Tuning a minibinder against a Hyphomicrobiales aldolase

The target is an aldolase from Hyphomicrobiales.

Target sequence: MSGSIFTDRERAFEAAYVQQEAARFRVIARRNRMLAAWAADLLGRDDLEIYASEVIAADFTHAGHDDVLKKLMRDFAEGGVNIDEETVRTKMQALLQAASRQSEQI

Starting binder sequence: MSERERRYAREIERVIVDFVYAMLDDEPPHEAVDRAKRRARRIGEEGGREPYRAFKRYMRRKAGYEVDDDDDQ

Folding the sequences together gives this model.
Amino acid sequence: MSGSIFTDRERAFEAAYVQQEAARFRVIARRNRMLAAWAADLLGRDDLEIYASEVIAADFTHAGHDDVLKKLMRDFAEGGVNIDEETVRTKMQALLQAASRQSEQI
Amino acid sequence: MSERERRYAREIERVIVDFVYAMLDDEPPHEAVDRAKRRARRIGEEGGREPYRAFKRYMRRKAGYEVDDDDDQ
């Protein structure tokens, strides 16, 4: 029997928590797609969908670590893009702010 | 890492990418999470145990969802 009052209250609380975490997650996901587009343009990549998937997957390897930044720096070095880490970090912050603003624009 | 493990890791990467796009398409979060968990569990059952553990870490730390199922035992 899973219809107890405590079960319903727990589901309501979990749903609210999931919605809040989903909003945060969407902002990060939006930032990563924007970041992938920016980096793909610098690299001369024509297949943005594939590169965006690579950036998203890079975030998978180590939770809570800067694996996206490490991937970008590696790709830029291999692609002959001369850009320093500070510039990339600054861009990542700017795109996070831009992604957050999109959630407020209709 | 063996070729088999690399294949399972790529399959888990596809699960994560599809989950991210589902969330970006405004799919209800519980549905997207449940589907991702089912796909990753199947991969773990087929022998991709380390990739499945990596999926669980990702969901907890990056997406904020506990993966609470019996496959952890």

All structures and changes in binding described here are computed predictions, not measurements.

What happens with methionine in place of the binder's Ile16 and isoleucine in place of its Phe55?

Prediction: The mutant is expected to bind more weakly than the starting design, which serves as the reference until something improves on it. Ile16, in helix 1, packs against the target's Phe60, while Phe55, in helix 3, only grazes that ring. The mutant cannot be placed confidently on the target, and neither substitution can be blamed alone.

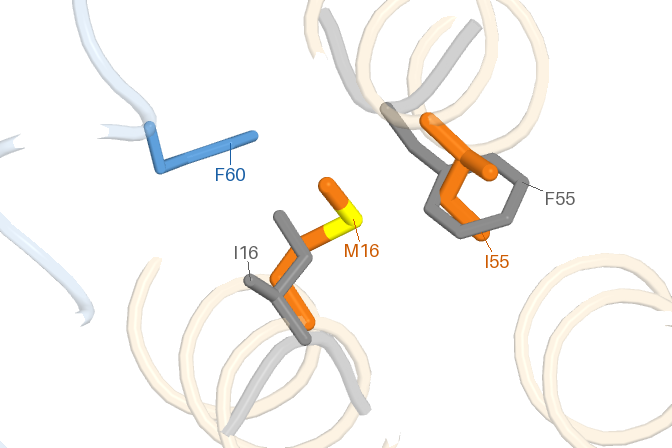
Methionine for Ile16 and isoleucine for Phe55, laid onto the reference pose near target Phe60, with old side chains gray, new ones orange and target residues blue. In every panel, a dashed line is a polar contact in that particular model; the text follows the consensus of the predictions, so the two can differ.

What about glycine in place of the binder's Val17?

Prediction: Computed affinity falls. Val17 rests against the target's Ser53, and with glycine no reliable binding pose emerges. Glycine has no side chain to pack and tends to loosen helices, so it may cost both a contact and some rigidity in helix 1.

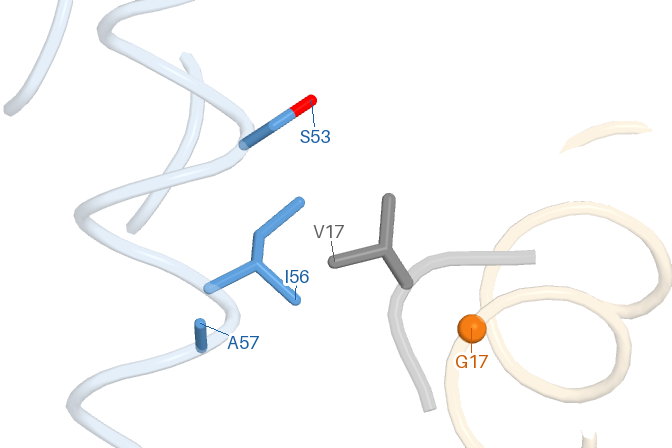
Glycine for Val17, with target Ser53, Ile56 and Ala57.

How does the binder fare with leucine in place of both Met23 and His30?

Prediction: The pair is predicted to be deleterious. Met23, in helix 1, lies against the target's Ala22 and Phe25 and makes a backbone hydrogen bond to its Arg26. His30, in helix 2, touches target Val18. The mutant's placement is uncertain. Branched leucine may fit less well than flexible methionine, but losing the histidine could matter too.

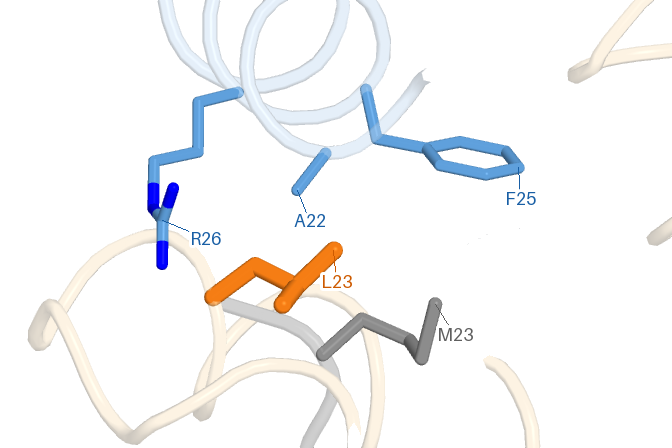
Leucine for Met23, with target Ala22, Phe25 and Arg26.

What comes of valine in place of the binder's Ile12 and isoleucine in place of its Tyr21?

Prediction: Binding is predicted to weaken. These helix 1 residues meet the target's Phe60 and Ile56, respectively. Both replacements are hydrophobic but smaller, and may fall short of their partners, though there is no trustworthy pose in which to check this.

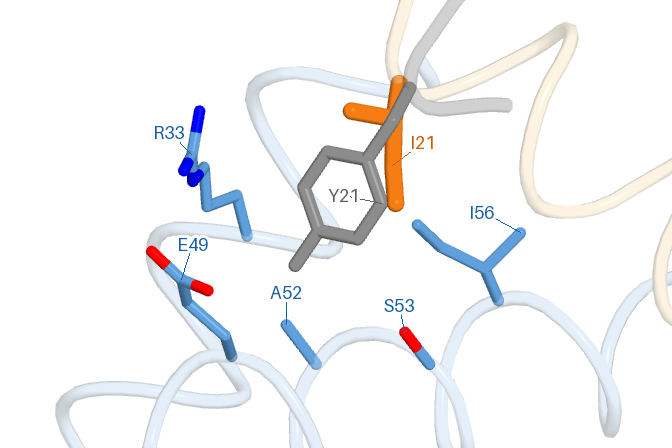
Isoleucine for Tyr21, with target Arg33, Glu49, Ala52, Ser53 and Ile56.

What does tyrosine do in place of the binder's Arg57?

Prediction: The substitution is predicted to be neutral and is not kept. Arg57, in helix 3, has no steady partner on the target, whereas the tyrosine reaches Ala63 in a target loop. Touching so small a side chain apparently adds little.

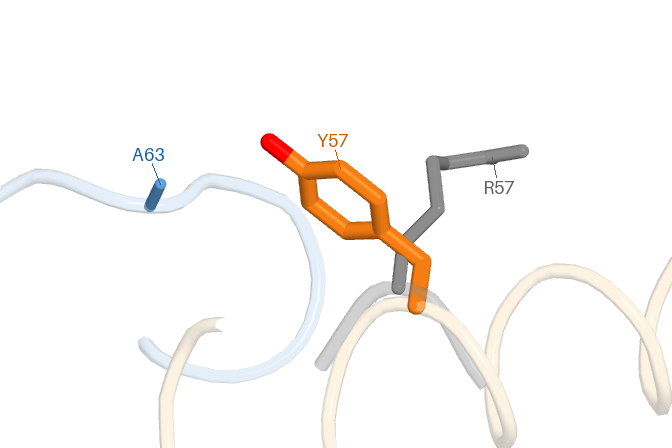
Tyrosine for Arg57, with target Ala63.

And histidine in place of the binder's Tyr58?

Prediction: This is predicted to destabilize the complex. Tyr58, in helix 3, packs against the target's Asp59 and Phe60, but histidine holds no lasting contact, and the binder shifts. Its Ile12, Glu13 and Ala54 lose touch with target Phe60, while its Val20 picks up that ring and its Met23 settles against target Arg26. A smaller, more polar side chain probably covers the phenylalanine poorly.

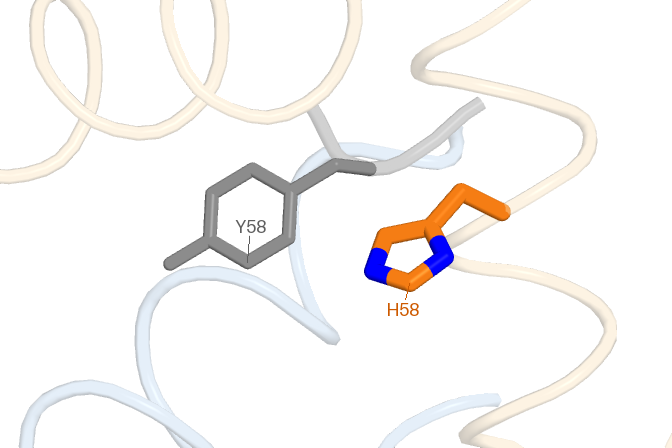
Histidine for Tyr58, with the old binder laid onto the new pose.

What follows from methionine in place of the binder's Ala54 and leucine in place of its Lys62?

Prediction: Modelled affinity drops. In helix 3, Ala54 touches the target's Phe60 and Lys62 lies against its Asp59. The mutant finds no convincing pose. Methionine may crowd the ring, and leucine removes a positive charge beside an acidic residue, so either could be responsible.

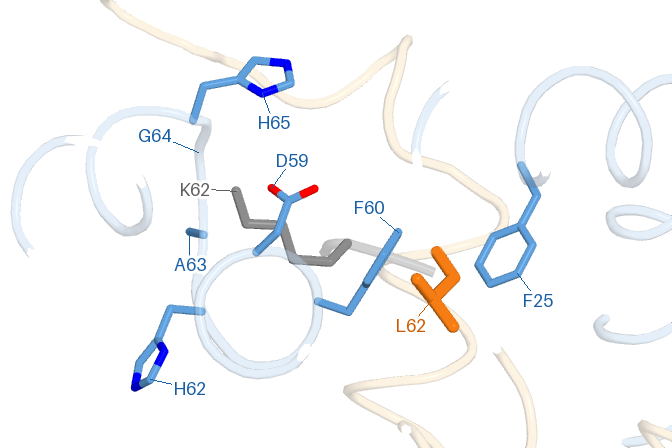
Leucine for Lys62, with target residues including Phe25, Asp59, Phe60 and His62.

What happens with leucine in place of the binder's Ile16 and tryptophan in place of its Tyr21?

Prediction: The mutant is predicted to bind more tightly and becomes the reference, carrying both substitutions forward. Where Tyr21 packed only against the target's Ile56, Trp21 spreads across its Arg33, Glu49, Ala52 and Ile56 and hydrogen bonds to its Ser53. The indole offers a broad face and an NH donor, which suits this partly polar patch. Leu16 keeps the contact with target Phe60, although the binder's Ile12 and Ala54 lose theirs. Tryptophan shows the more visible change, but the two contributions cannot be separated.

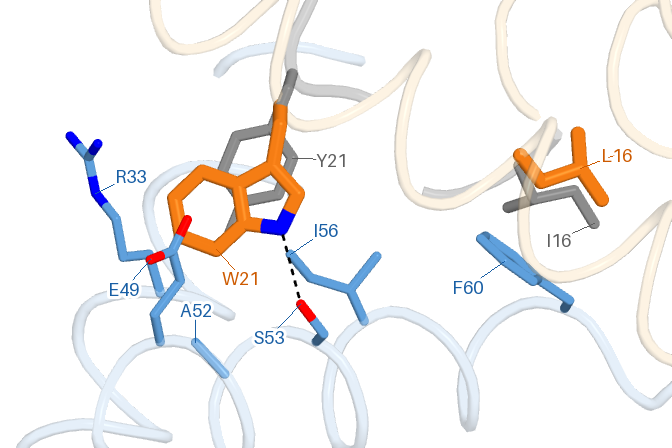
Tryptophan for Tyr21 and leucine for Ile16, with target Arg33, Glu49, Ala52, Ser53, Ile56 and Phe60.

What about leucine in place of the binder's Val20 and histidine in place of its Gly64?

Prediction: Computed affinity falls sharply. Val20, in helix 1, sits among the target's Phe25, Ile56 and Phe60. Leucine keeps the first two and loses Phe60, while the binder's Val17 gains a contact with target Ile56. Binder position 64, in a loop, only brushes the target before and after. These modest changes do not explain so large a loss, though leucine may be the wrong shape, or the loop may need glycine's flexibility.

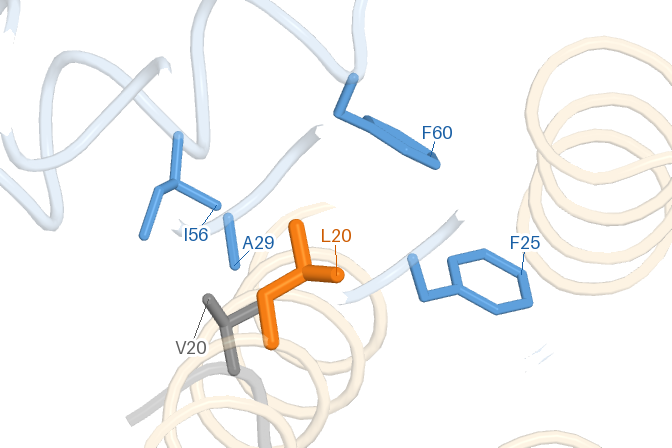
Leucine for Val20, with target Phe25, Ala29, Ile56 and Phe60.

How does the binder respond to alanine in place of Leu16 and tyrosine in place of Leu24?

Prediction: It is predicted to bind far more weakly. Leu16 covers the target's Phe60, and Leu24, further along helix 1, nestles against its Ala29, Arg30 and Arg33. No dependable pose remains. Alanine may leave a gap at one site, and tyrosine may overfill the other.

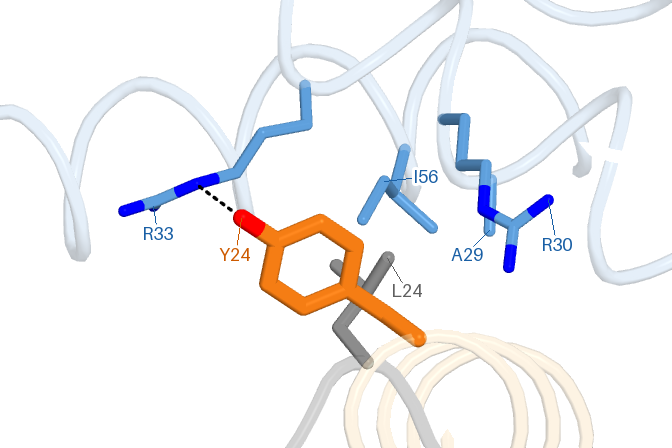
Tyrosine for Leu24, with target Ala29, Arg30, Arg33 and Ile56.

What comes of glutamate in place of the binder's Leu16 and glycine in place of its Glu27?

Prediction: The pair is predicted to be strongly deleterious. Glutamate would put a charge against the target's hydrophobic Phe60. Glu27, in the loop after helix 1, makes a backbone hydrogen bond to target Arg26, which glycine could keep in principle but might loosen. With the mutant's placement unresolved, both explanations remain guesses.

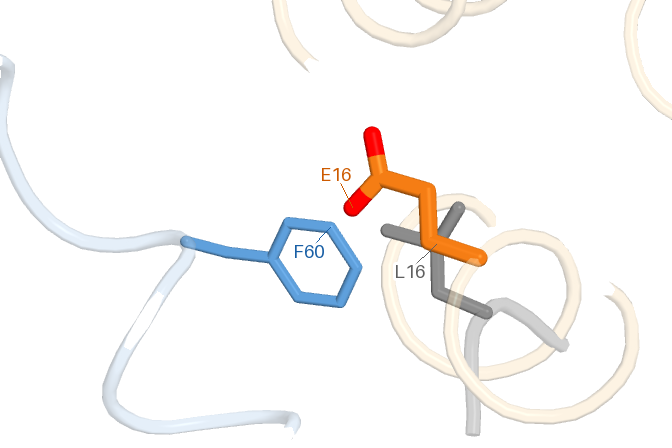
Glutamate for Leu16, with target Phe60.

What about aspartate in place of the binder's Glu27 and lysine in place of its Glu66?

Prediction: Modelled affinity is about the same, and the reference stands. Asp27 preserves the backbone hydrogen bond to the target's Arg26, which seems indifferent to the shorter side chain. Binder position 66, in a loop, has no steady target contact with either charge.

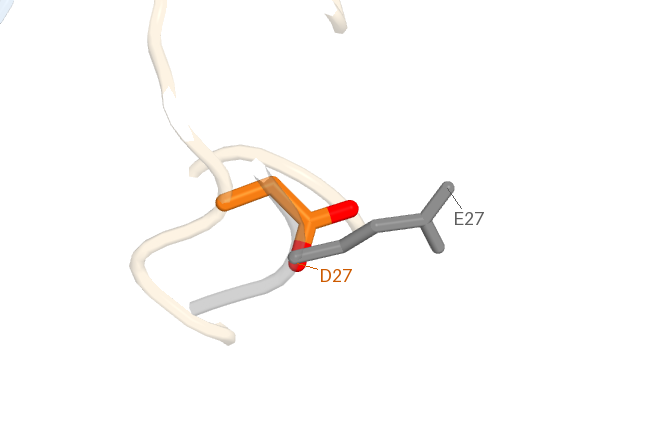
Aspartate for Glu27, with no target residue near enough to draw.

What happens with tryptophan in place of the binder's Glu13 and tyrosine in place of its Leu24?

Prediction: Together they are predicted to destabilize the complex severely. Glu13, in helix 1, lies against the target's Ala57 and Phe60, and Leu24 against its Ala29, Arg30 and Arg33. With bulky rings at both sites, no clear pose is found. Tyr24 has now appeared in two large losses, which casts suspicion on it, although neither mutant tests it alone.

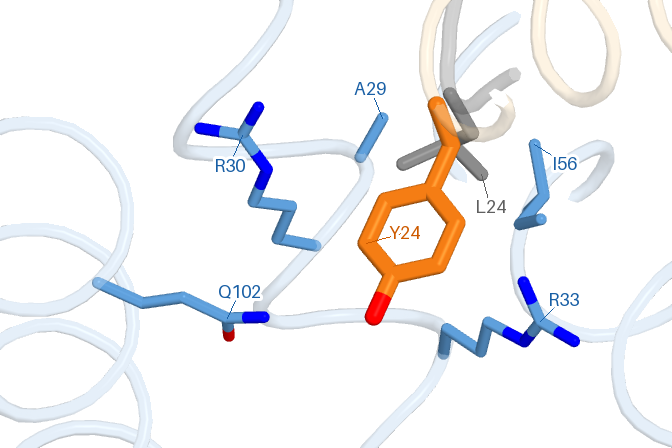
Tyrosine for Leu24, with target Ala29, Arg30, Arg33, Ile56 and Gln102.

How does the binder fare with lysine in place of Arg60 and tyrosine in place of Ala63?

Prediction: These helix 3 substitutions are predicted to be neutral together, and neither is kept. Binder position 60 has no steady target partner either way. The binder's Ala63 touches only target Phe25, while tyrosine also packs against target Val18, Glu21 and Ala22 and hydrogen bonds to the Val18 backbone. Nearby, binder Lys62 gains contact with target Asp59, and binder Gly64 makes a backbone hydrogen bond to target Tyr17. The contacts do not explain why all this brings no gain.

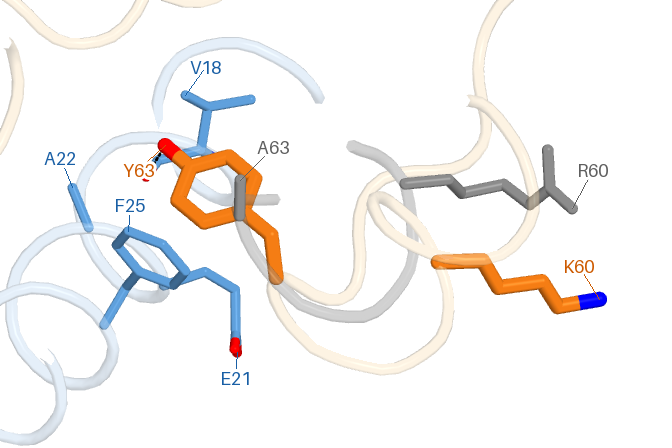
Tyrosine for Ala63 and lysine for Arg60, with target Val18, Glu21, Ala22 and Phe25.

What does tyrosine do in place of the binder's Val20?

Prediction: It is predicted to weaken binding greatly. Valine fits among the target's Phe25, Ile56 and Phe60, and the tyrosine mutant has no credible pose. The likely reason is size, since a large ring here could hold helix 1 away from the target.

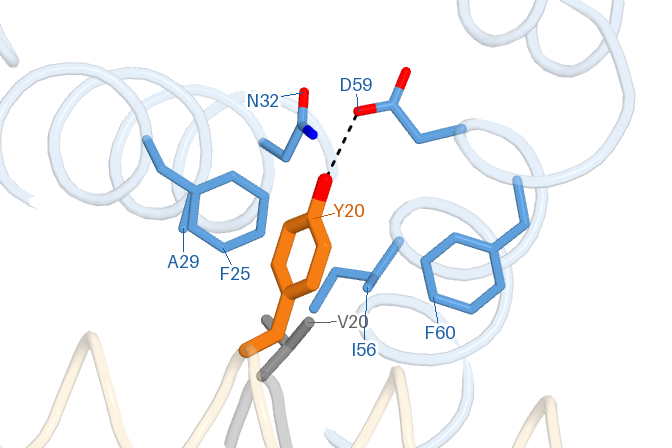
Tyrosine for Val20, with target Phe25, Ala29, Asn32, Ile56, Asp59 and Phe60.

And valine in place of the binder's Ala63?

Prediction: Computed affinity rises, and this mutant becomes the reference. Both residues pack against the target's Phe25, so the gain comes without a new partner. Valine's extra methyl groups probably fit that ring more snugly. Tyrosine reached further with no net benefit, which suggests that compact packing matters more here than reach.

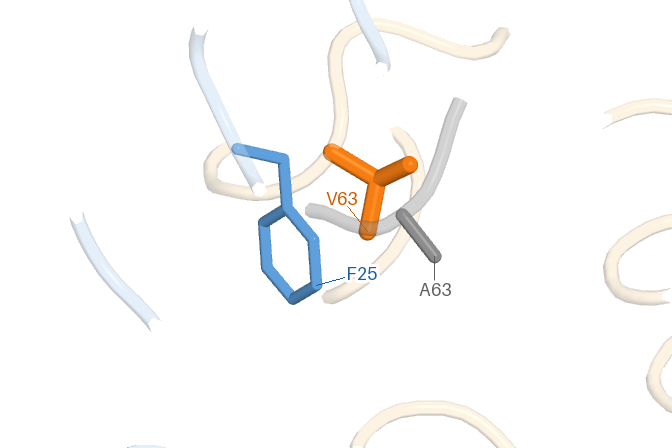
Valine for Ala63, with target Phe25.

What follows from threonine in place of the binder's Val20 and methionine in place of its Tyr58?

Prediction: The pair is predicted to strengthen binding, and both are kept. Threonine has nearly valine's shape and retains its contacts with the target's Phe25 and Ile56. Tyr58 touches target Phe25 and Phe60 in the reference, while methionine keeps only Phe60, a contact that the more polar histidine failed to hold. The binder's Lys62 also gains that ring as its Glu13 and Val17 lose it. Flexible methionine may let helix 3 settle better, but neither substitution can be credited alone.

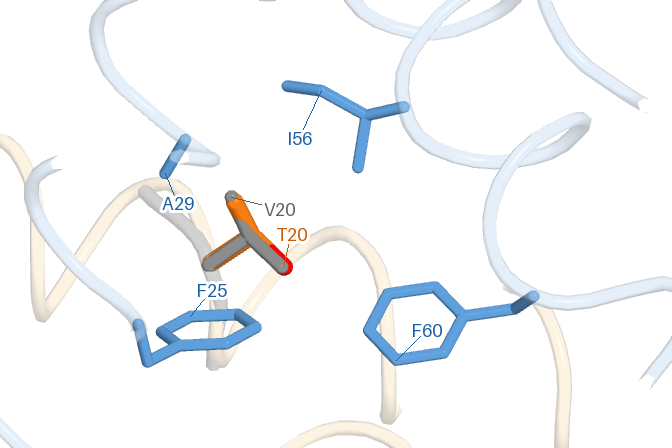
Threonine for Val20, with target Phe25, Ala29, Ile56 and Phe60.

This mutant is the best design overall. It carries Leu16, Thr20, Trp21, Met58 and Val63, has a confidently modelled interface, and is predicted to bind far more tightly than the starting design.

Final binder sequence: MSERERRYAREIERVLVDFTWAMLDDEPPHEAVDRAKRRARRIGEEGGREPYRAFKRMMRRKVGYEVDDDDDQ

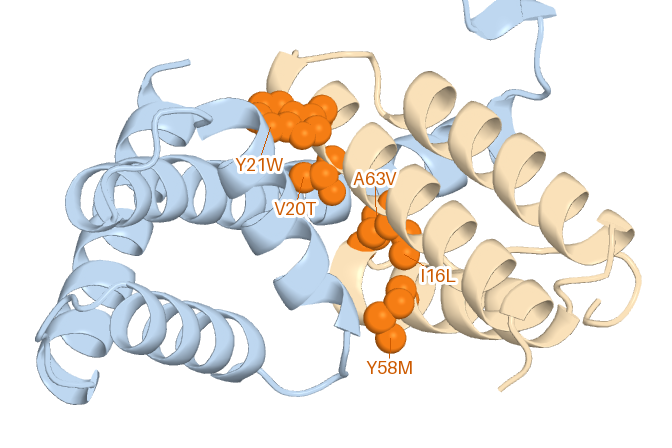
The whole final complex, with the target pale blue, the binder pale orange and side chains that differ from the start as orange spheres.

The predictions favor a binder that covers the target's Phe25, Ile56 and Phe60 with closely fitting side chains from helices 1 and 3. At the center, binder position 20 does best with a small, beta-branched residue such as threonine or valine. Around it, they favor nonpolar leucine at 16 and methionine at 58 against target Phe60, and compact valine at 63, which joins the binder's Phe19 and Met23 on target Phe25. Tryptophan at 21 suits the mixed patch around target Arg33 and Ser53, flanked by valine at 17 and leucine at 24.

Polar contacts complete the favored interface. The binder's Met23 and Glu27 make backbone hydrogen bonds to target Arg26. Its Lys62 forms a salt bridge with target Asp59 and hydrogen bonds to the backbone of target Asp59, His62 and Gly64, so a long, positively charged side chain looks worth keeping there.

The clearest things to avoid in the binder are glycine at 17, tyrosine at 20 and histidine at 58, each predicted to be deleterious alone. Paired substitutions also argue, less directly, against alanine or glutamate at 16, leucine at 20 and bulky rings at 13 or 24. Simply reaching more of the target, as tyrosine does at 57 or 63, brings no predicted gain.